Researcher: Two sequences come first, both numbered sequentially along the chain.
Target, large ribosomal subunit protein bL21 from Candidatus Paceibacterota, possibly one domain of it: MSKTSSLFAVIQLAGKQFLVEEEMSLIVPRLSGKEGEKFVIPDVLLVKSDTVCSVGTPTVTGASVSALLAKQQKAKKIRVATYKAKSRHRRVLGHRQPESVITIEKISLSKQ
Starting nanobody, the first reference: EVQLVESGGGLVQAGGSLRLSCVASGIISDNTLLAWYRQPPGNERDWVATIFQEATFYADSVKGRFTVSRDNAKNTLYLQMNSLEPEDTATYYCWDQERQIWGQGTLVTVSS

The predicted pose of the binder on its target:
């Protein structure tokens, strides 16, 4: 019988939602901070573990996710934000956004 | 503005099955946390199931009996309920976390 125990969270970070687990790395829109800096993500929308299943409306009270800012990736300059009225077919050129790589360290639930 | 409309509720005998639908008036995507909740008569609203991206999560009381799914082409969230018991009697609501909106609810009554 396979182990059914897992610890997962859904977080809201940088305007997006992410499904994460401890020790996971992910790429997110650029965050402020220096590489190597640890920080806490307070906006946790769901936590699921072997003993707890909490879904926020909007967030799970007492939950937090700690993370490490592992790398800042700087893209090329962003496109000039203009439309040419004669061309409705915009090229999607401005999506070379700066990015951050983060590593999830701990998913925490505090006592109620 | 997006609205959610549940349907498929009704009276069913214990051991029976029902399939609930929740139709969104706007686009739903894999990046949206969608959930089912239920409110038994005289009680608070309880979490039932969640779908986010490819992952599904269930309350222990329904695991193995209920299945949440979605059809993004139809902007529809589903809840397949099997092996229903009288304790499953409740008004069932869908929830869109990103927009923080609830549906109007659909009543499920399970008789013994």
């Amino acid at each position: 019988m396979s182990k059914t125990s897992s610890l997962f969270a859904v977080i809201q970070l940088a305007g997006k939602q992410f499904l994460v687990e401890e020790e996971m790395s992910l790429i997110v829109p650029r965050l402020s901070g220096k590489e190597g800096e640890k920080f806490v993500i307070p906006d946790v929308l769901l936590v699921k573990s072997d003993t707890v299943c909490s879904v926020g409306t909007p967030t799970v009270t007492g939950a937090s996710v700690s993370a490490l800012l592992a790398k800042q990736q700087k893209a090329k300059k962003i496109r000039v934000a203009t439309y040419k009225a004669k061309s409705r077919h915009r090229r999607v050129l401005g999506h070379r956004q700066p990015e951050s790589v983060i590593t999830i360290e701990k998913i925490s639930l505090s006592k109620q | 503005e997006v609205q959610l409309v549940e349907s498929g509720g009704g009276l069913v005998q214990a051991g029976g099955s029902l399939r609930l639908s929740c139709v969104a008036s706007g686009i739903i995507s894999d990046n949206t946390l969608l959930a089912w909740y239920r409110q038994p008569p005289g009680n608070e609203r309880d979490w039932v199931a969640t779908i986010f991206q490819e992952a599904t999560f269930y309350a222990d009381s329904v695991k193995g009996r209920f299945t949440v799914s979605r059809d993004n082409a139809k902007n529809t969230l589903y809840l397949q309920m099997n092996s229903l018991e009288p304790e499953d009697t409740a008004t069932y609501y869908c929830w869109d976390q990103e927009r923080q909106i609830w549906g109007q609810g659909t009543l499920v009554t399970v008789s013994s």
Which part of the target matters here?

Modeller: A mostly greasy patch. Its strands offer Phe8, Val10, Phe18, Leu19, Leu45, Leu46, Cys53, Val55 and Gly56, with Gln17 and Lys48 as polar neighbours, and a loop adds Thr57 and Pro58. All structures and binding outcomes here are computed; none is measured. The starting nanobody has no reliably modelled pose on the target, so its contacts can't be read.

Researcher: Round one joins two swaps: Leu33 to Ile in the first binding loop (CDR1) and Glu98 to Asp in the third (CDR3). After them, is binding to the target going down?

Modeller: Yes, the predictions have it going down. Neither version gives a trustworthy pose, so no contact explains the drop. Both swaps are mild: Ile is as greasy as Leu but branches nearer the backbone, and Asp keeps Glu's charge on a shorter side chain. The pair can't be split here, and the reference stays as it was.

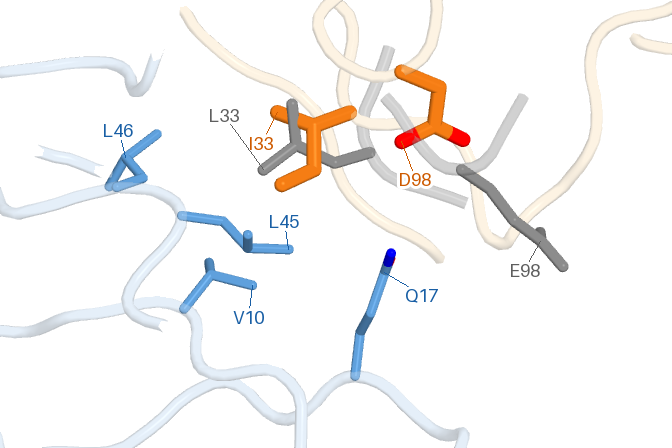
Close-up of Leu33 to Ile and Glu98 to Asp, with the old side chains gray, the new ones orange, and target residues Val10, Gln17, Leu45 and Leu46 blue. Dashes in these pictures mark polar contacts in a single prediction; the description keeps to bonds found in a majority of the models.

Researcher: Next come Phe52 to Asp and Tyr58 to Asp, both in the second loop (CDR2). Would this variant bind the target weaker than the reference, or stronger?

Modeller: Weaker, most likely, by the computed ranking. There is no dependable contact before or after. A plausible reason is charge: two aromatic side chains give way to two acidic ones, which suit a greasy surface poorly. The double swap is dropped, without showing which half costs more.

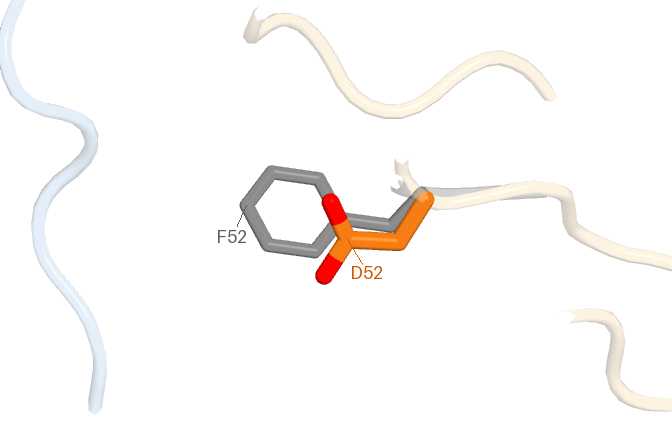
Close-up of Phe52 to Asp, with the old binder laid onto the new pose and no target residue close enough to be drawn.

Researcher: Leu33 to Ile now stands alone. Would it be a gain or a loss for binding to the target?

Modeller: A predicted loss. With no other swap involved, the cost belongs to Ile33 in this starting background. The contacts can't say why, since neither pose is reliable. The two side chains are equally greasy and differ only in shape, so shape is the likeliest cause. Leu33 remains in the reference.

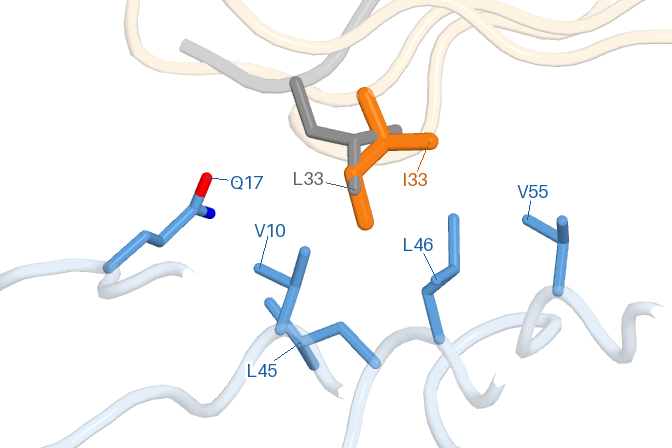
Close-up of Leu33 to Ile, with target residues Val10, Gln17, Leu45, Leu46 and Val55.

Researcher: Round four puts Leu33 to Glu in CDR1 together with Tyr58 to Leu in CDR2. Does that variant show enhanced affinity over the reference?

Modeller: No, diminished, according to the model. Again there are no firm contacts to compare. Glu33 puts a negative charge where a greasy side chain was, and Leu58 gives up an aromatic ring; either could hurt beside a hydrophobic patch. The blame stays shared, and neither swap is kept.

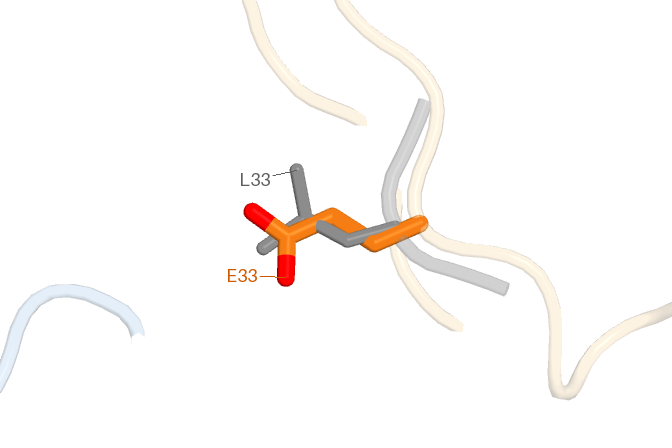
Close-up of Leu33 to Glu, with the old binder laid onto the new pose and no target residue close enough to be drawn.

Researcher: Leu33 to Glu returns, this time with Phe57 to Tyr in CDR2. Would this pair bind the target better or worse than the reference?

Modeller: Worse than the reference, in the predictions. The contacts are unreadable on both sides of the change. Tyr57 keeps the ring and adds a hydroxyl, a small change beside the new charge at position 33. That charge is the likelier problem, though no variant isolates it. The reference is unchanged.

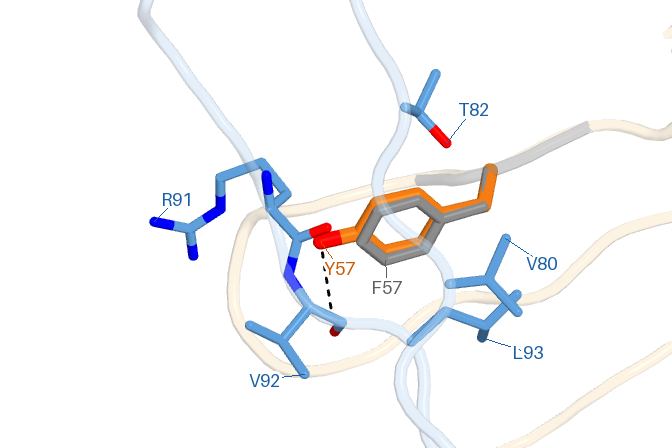
Close-up of Phe57 to Tyr, with the old binder laid onto the new pose and target residues Val80, Thr82, Arg91, Val92 and Leu93.

Researcher: A single swap in CDR1 now: Thr32 to Pro. Is binding going down after it?

Modeller: Yes, it goes down in the predictions. No contact at position 32 can be trusted in either version. Proline does restrict the backbone, so it may hold the loop in a less suitable shape. Thr32 stays in the reference.

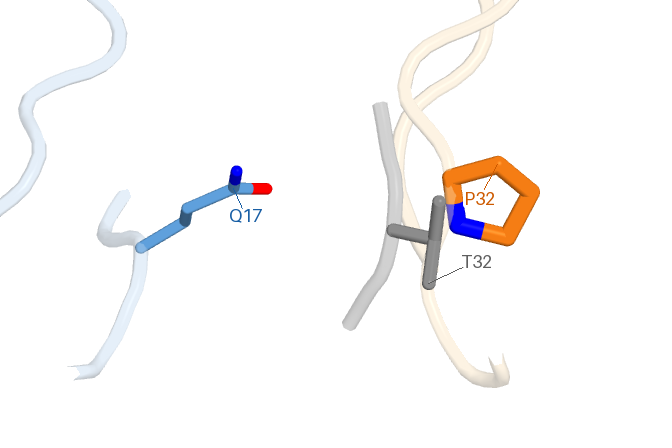
Close-up of Thr32 to Pro, with target residue Gln17.

Researcher: Round seven pairs Leu33 to Ile with Ala55 to Leu, a larger greasy side chain in CDR2. Weaker than the reference, or stronger?

Modeller: Weaker, most likely, as modelled. The poses give no explanation. Ile33 is already predicted to cost binding on its own in this background, and the extra bulk of Leu55 doesn't make up for it. What Leu55 does by itself remains open, and both swaps are set aside.

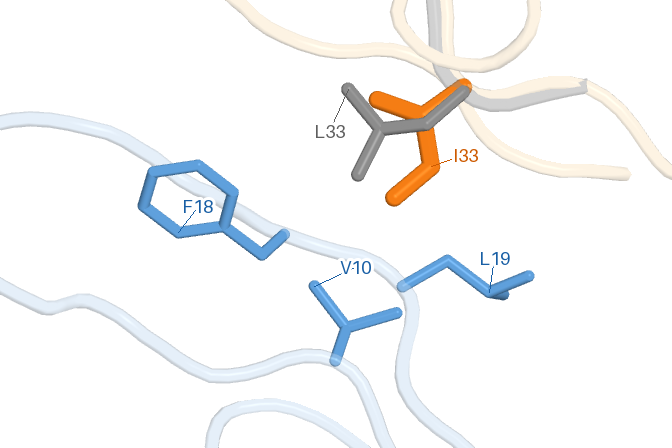
Close-up of Leu33 to Ile, with the old binder laid onto the new pose and target residues Val10, Phe18 and Leu19.

Researcher: Then Asn31 to Gln in CDR1 with Phe52 to Trp in CDR2. A gain or a loss for binding?

Modeller: A loss, by prediction. Without a confident pose, the contacts are silent. Both new side chains are larger than the old ones while keeping their general character, polar at 31 and aromatic at 52. Excess size is therefore a reasonable suspicion, but no more than that. The reference holds.

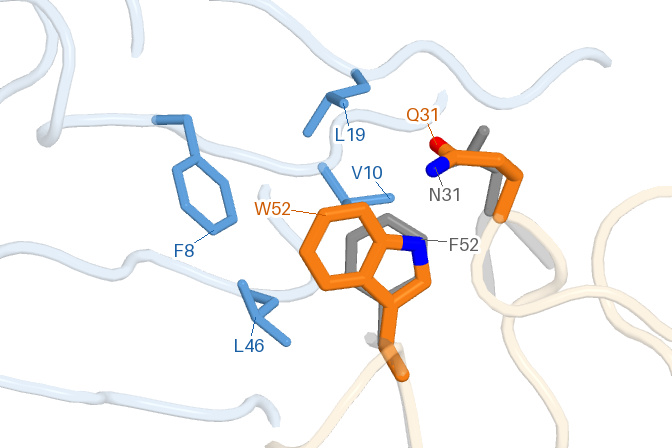
Close-up of Asn31 to Gln and Phe52 to Trp, with the old binder laid onto the new pose and target residues Phe8, Val10, Leu19 and Leu46.

Researcher: Ala55 to Leu comes back, now with Glu98 to Arg, which reverses a charge in CDR3. Does this variant show enhanced affinity over the reference?

Modeller: No, comparable; the predictions put the two about level. No reliable contact shows why. Either both swaps matter little here, or a gain from one cancels a cost from the other. With no clear advantage, neither is carried forward.

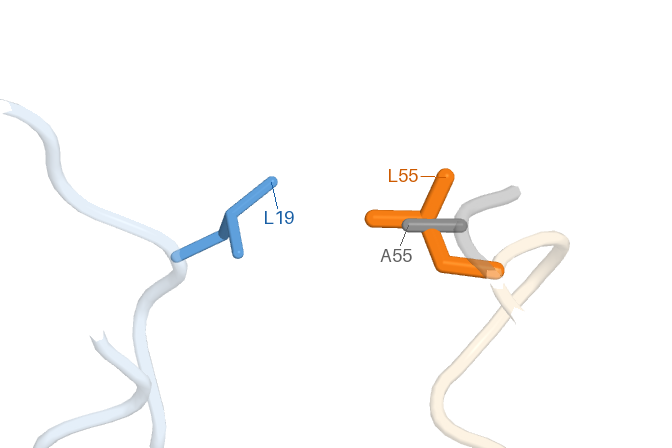
Close-up of Ala55 to Leu, with target residue Leu19.

Researcher: Round ten changes Asn31 to Asp in CDR1 and Gln97 to Asn in CDR3. Better or worse than the reference?

Modeller: Better than the reference, and by a wide margin in the predictions. A readable set of contacts now appears. The side chain of Asn97 hydrogen-bonds to the backbone of the target's Pro58 and also rests against that residue, while Asp31 only grazes the target's Gln17. Asn is polar like Gln but shorter, which may suit this close contact. Asn97 has the clearer role, yet the swaps arrive together, so the credit is shared. Both enter the new reference.

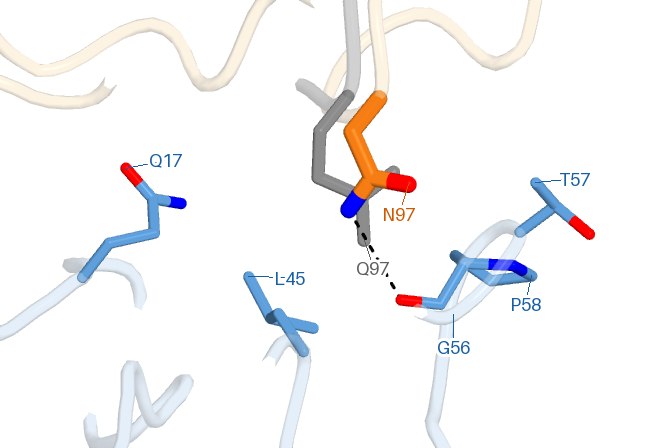
Close-up of Gln97 to Asn, with target residues Gln17, Leu45, Gly56, Thr57 and Pro58.

Researcher: On that new reference, Thr32 to Val in CDR1. Is binding going down?

Modeller: No, it goes up instead, and the predicted gain is large. Thr32 has no steady contact with the target, while Val32 lightly touches the target's Gln17. That touch looks too slight to account for the whole gain. Val is close to Thr in size but lacks the hydroxyl, so a greasier side chain may simply suit this spot better. Val32 joins the reference.

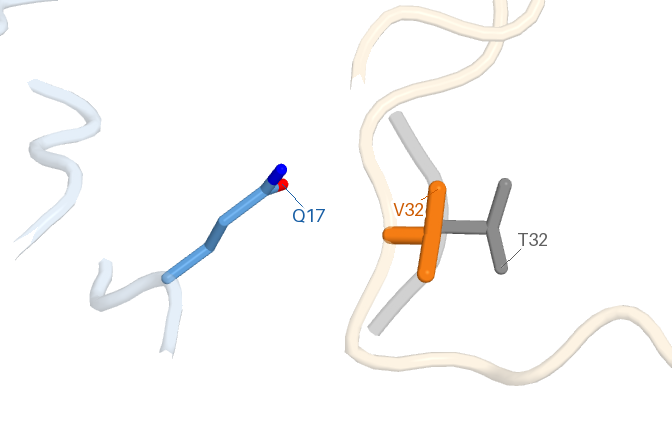
Close-up of Thr32 to Val, with target residue Gln17.

Researcher: Ala55 to Met follows, in CDR2. Weaker than the reference, or stronger?

Modeller: Probably neither; the two are predicted roughly equal. Ala55 just brushes the target's Leu19, whereas Met55 lies against the target's Phe8. Elsewhere, the binder's Leu33 gains contact with Leu46, and its Phe57 with Phe8. More contact brings no predicted benefit, perhaps because long, flexible Met loses freedom when it settles. Ala55 stays.

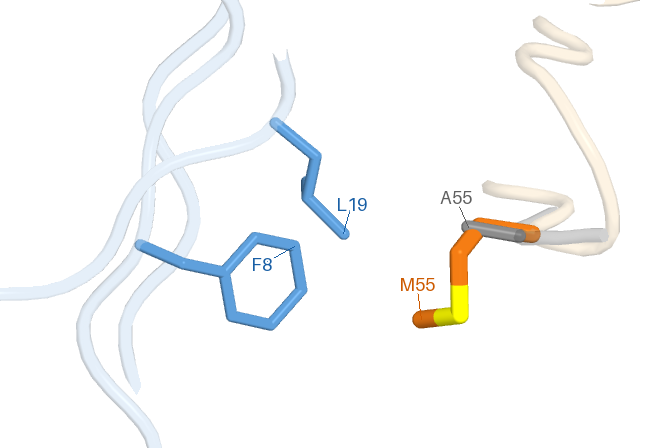
Close-up of Ala55 to Met, with target residues Phe8 and Leu19.

Researcher: Round thirteen combines Leu33 to Ile in CDR1 with Trp95 to Tyr in CDR3. A gain or a loss?

Modeller: A gain, in the predictions. Ile33 keeps what Leu33 has: contact with the target's Val10 and Leu45, and a hydrogen bond from its own backbone to Gln17. Trp95 touches Thr57 and Pro58, while Tyr95 keeps only Thr57. In exchange, the binder's Phe57 reaches Phe8 and Asn97 hydrogen-bonds to Gln17. The smaller Tyr ring may leave its neighbours more room, but the two swaps aren't separated. Both move into the reference, even though Ile33 alone is unfavourable in the starting background.

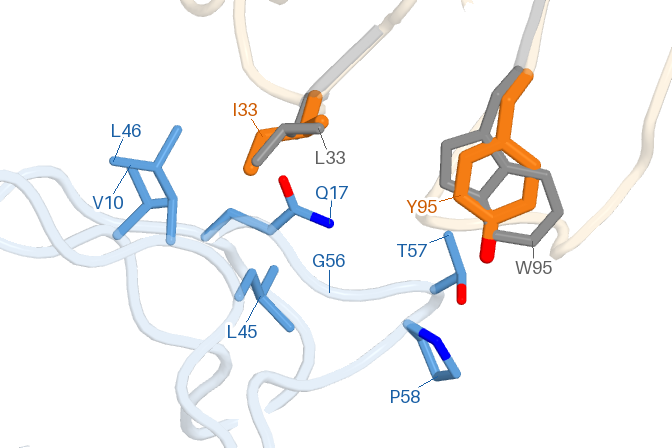
Close-up of Leu33 to Ile and Trp95 to Tyr, with target residues Val10, Gln17, Leu45, Leu46, Gly56, Thr57 and Pro58.

Researcher: Now Phe57 to Leu in CDR2 with Glu98 to Asp in CDR3. Does it show enhanced affinity over the reference?

Modeller: No, strongly diminished, as predicted. Phe57 touches the target's Phe8, Leu46, Lys48 and Cys53; Leu57 loses Leu46. Asp98 turns Glu98's faint touch on Gln17 into a hydrogen bond, but other contacts vanish: Ile33's backbone bond to Gln17, Thr50 against Leu46, and Phe52 against Phe18. Leu is smaller than Phe and has no ring, so it probably fills this greasy area less well. The cost is still shared by the pair, and the reference stands.

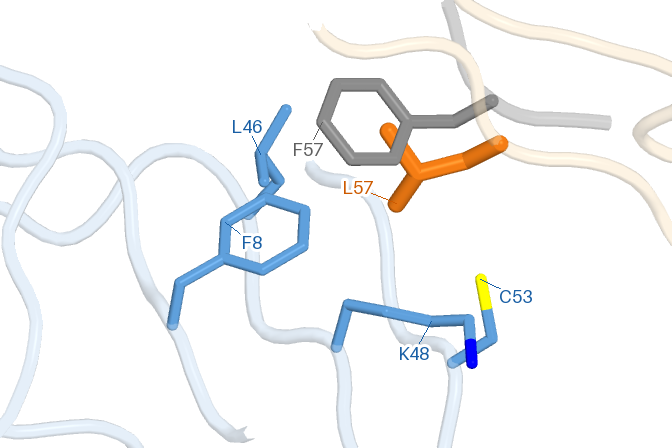
Close-up of Phe57 to Leu, with target residues Phe8, Leu46, Lys48 and Cys53.

Researcher: And Glu98 to Asp alone? Better or worse than the reference?

Modeller: Worse than the reference, by prediction. Asp98 only skims the target's Gln17, just as Glu98 does, but the nearby Asn97 loses its hydrogen bond to that same Gln17. Since the charge is unchanged, the shorter side chain is the likely cause. This loss is smaller than the previous one, which suggests that Leu57 adds a cost of its own. Glu98 is kept.

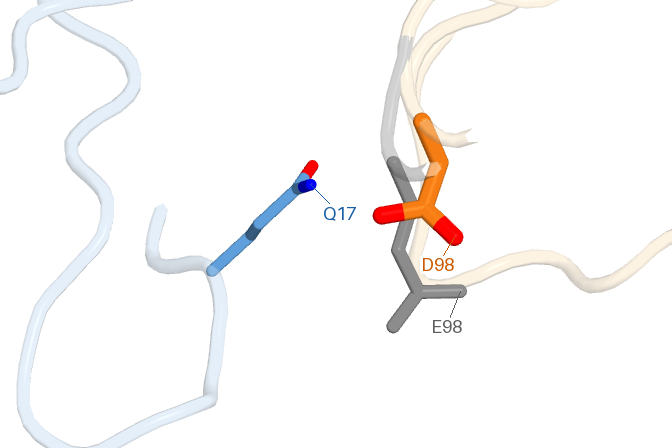
Close-up of Glu98 to Asp, with target residue Gln17.

Researcher: Tyr95 to Trp, again with Glu98 to Asp, both in CDR3. Is binding going down?

Modeller: Yes, it goes down, and steeply, in the predictions. Tyr95's contact with the target's Thr57 can no longer be relied on, because the confident pose itself is lost. Asp98 alone costs less than this, so the bulkier Trp95 probably hurts too. The reference keeps Tyr95 and Glu98.

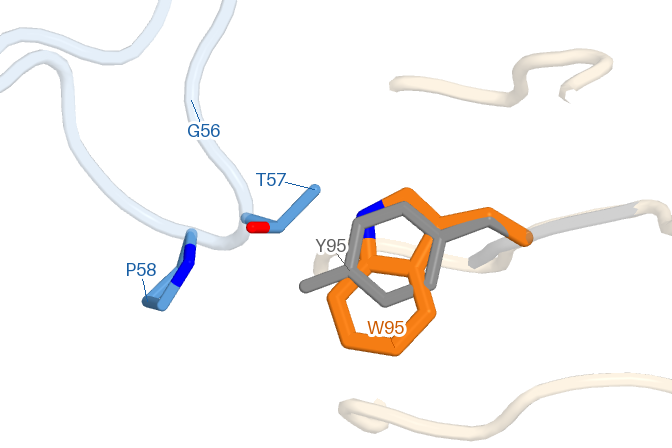
Close-up of Tyr95 to Trp, with the variant laid onto the earlier design's pose and target residues Gly56, Thr57 and Pro58.

Researcher: Which design is the overall best, then?

Modeller: The reference from round thirteen, predicted far better than the start and with a confident interface. It carries Asp31, Val32, Ile33, Tyr95 and Asn97.
Final design: EVQLVESGGGLVQAGGSLRLSCVASGIISDDVILAWYRQPPGNERDWVATIFQEATFYADSVKGRFTVSRDNAKNTLYLQMNSLEPEDTATYYCYDNERQIWGQGTLVTVSS

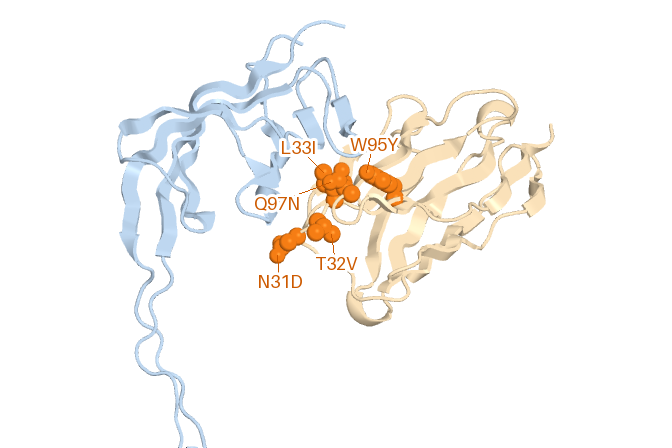
The whole final complex, with the target pale blue, the binder pale orange, and the side chains that differ from the start shown as orange spheres.

Researcher: So what does this target want from a binder?

Modeller: The predictions favor greasy and aromatic side chains over the strands, with a few well-placed polar ones at the edge. In CDR2, Phe52 covers the target's Val10, Gln17, Phe18 and Leu19, and Phe57 covers Phe8, Leu46, Lys48 and Cys53. Every replacement tried at either position ranks worse, though always alongside another swap. Framework Trp47 adds contact with Cys53 and Val55.

In CDR1, position 32 favors small, greasy Val over Thr, and Pro is best avoided. Position 33 needs a greasy side chain: Ile works in the final design, but its benefit there is never isolated, and both pairs containing Glu33 do worse.

In CDR3, Asn97 bonds to Gln17 and to the backbone of Pro58, and Tyr95 sits on Thr57. Trp95 looks too bulky in the final background, with some doubt because Asp98 comes with it. Glu98 should not be shortened to Asp. At position 55, extra bulk brings no predicted gain, so Ala is enough.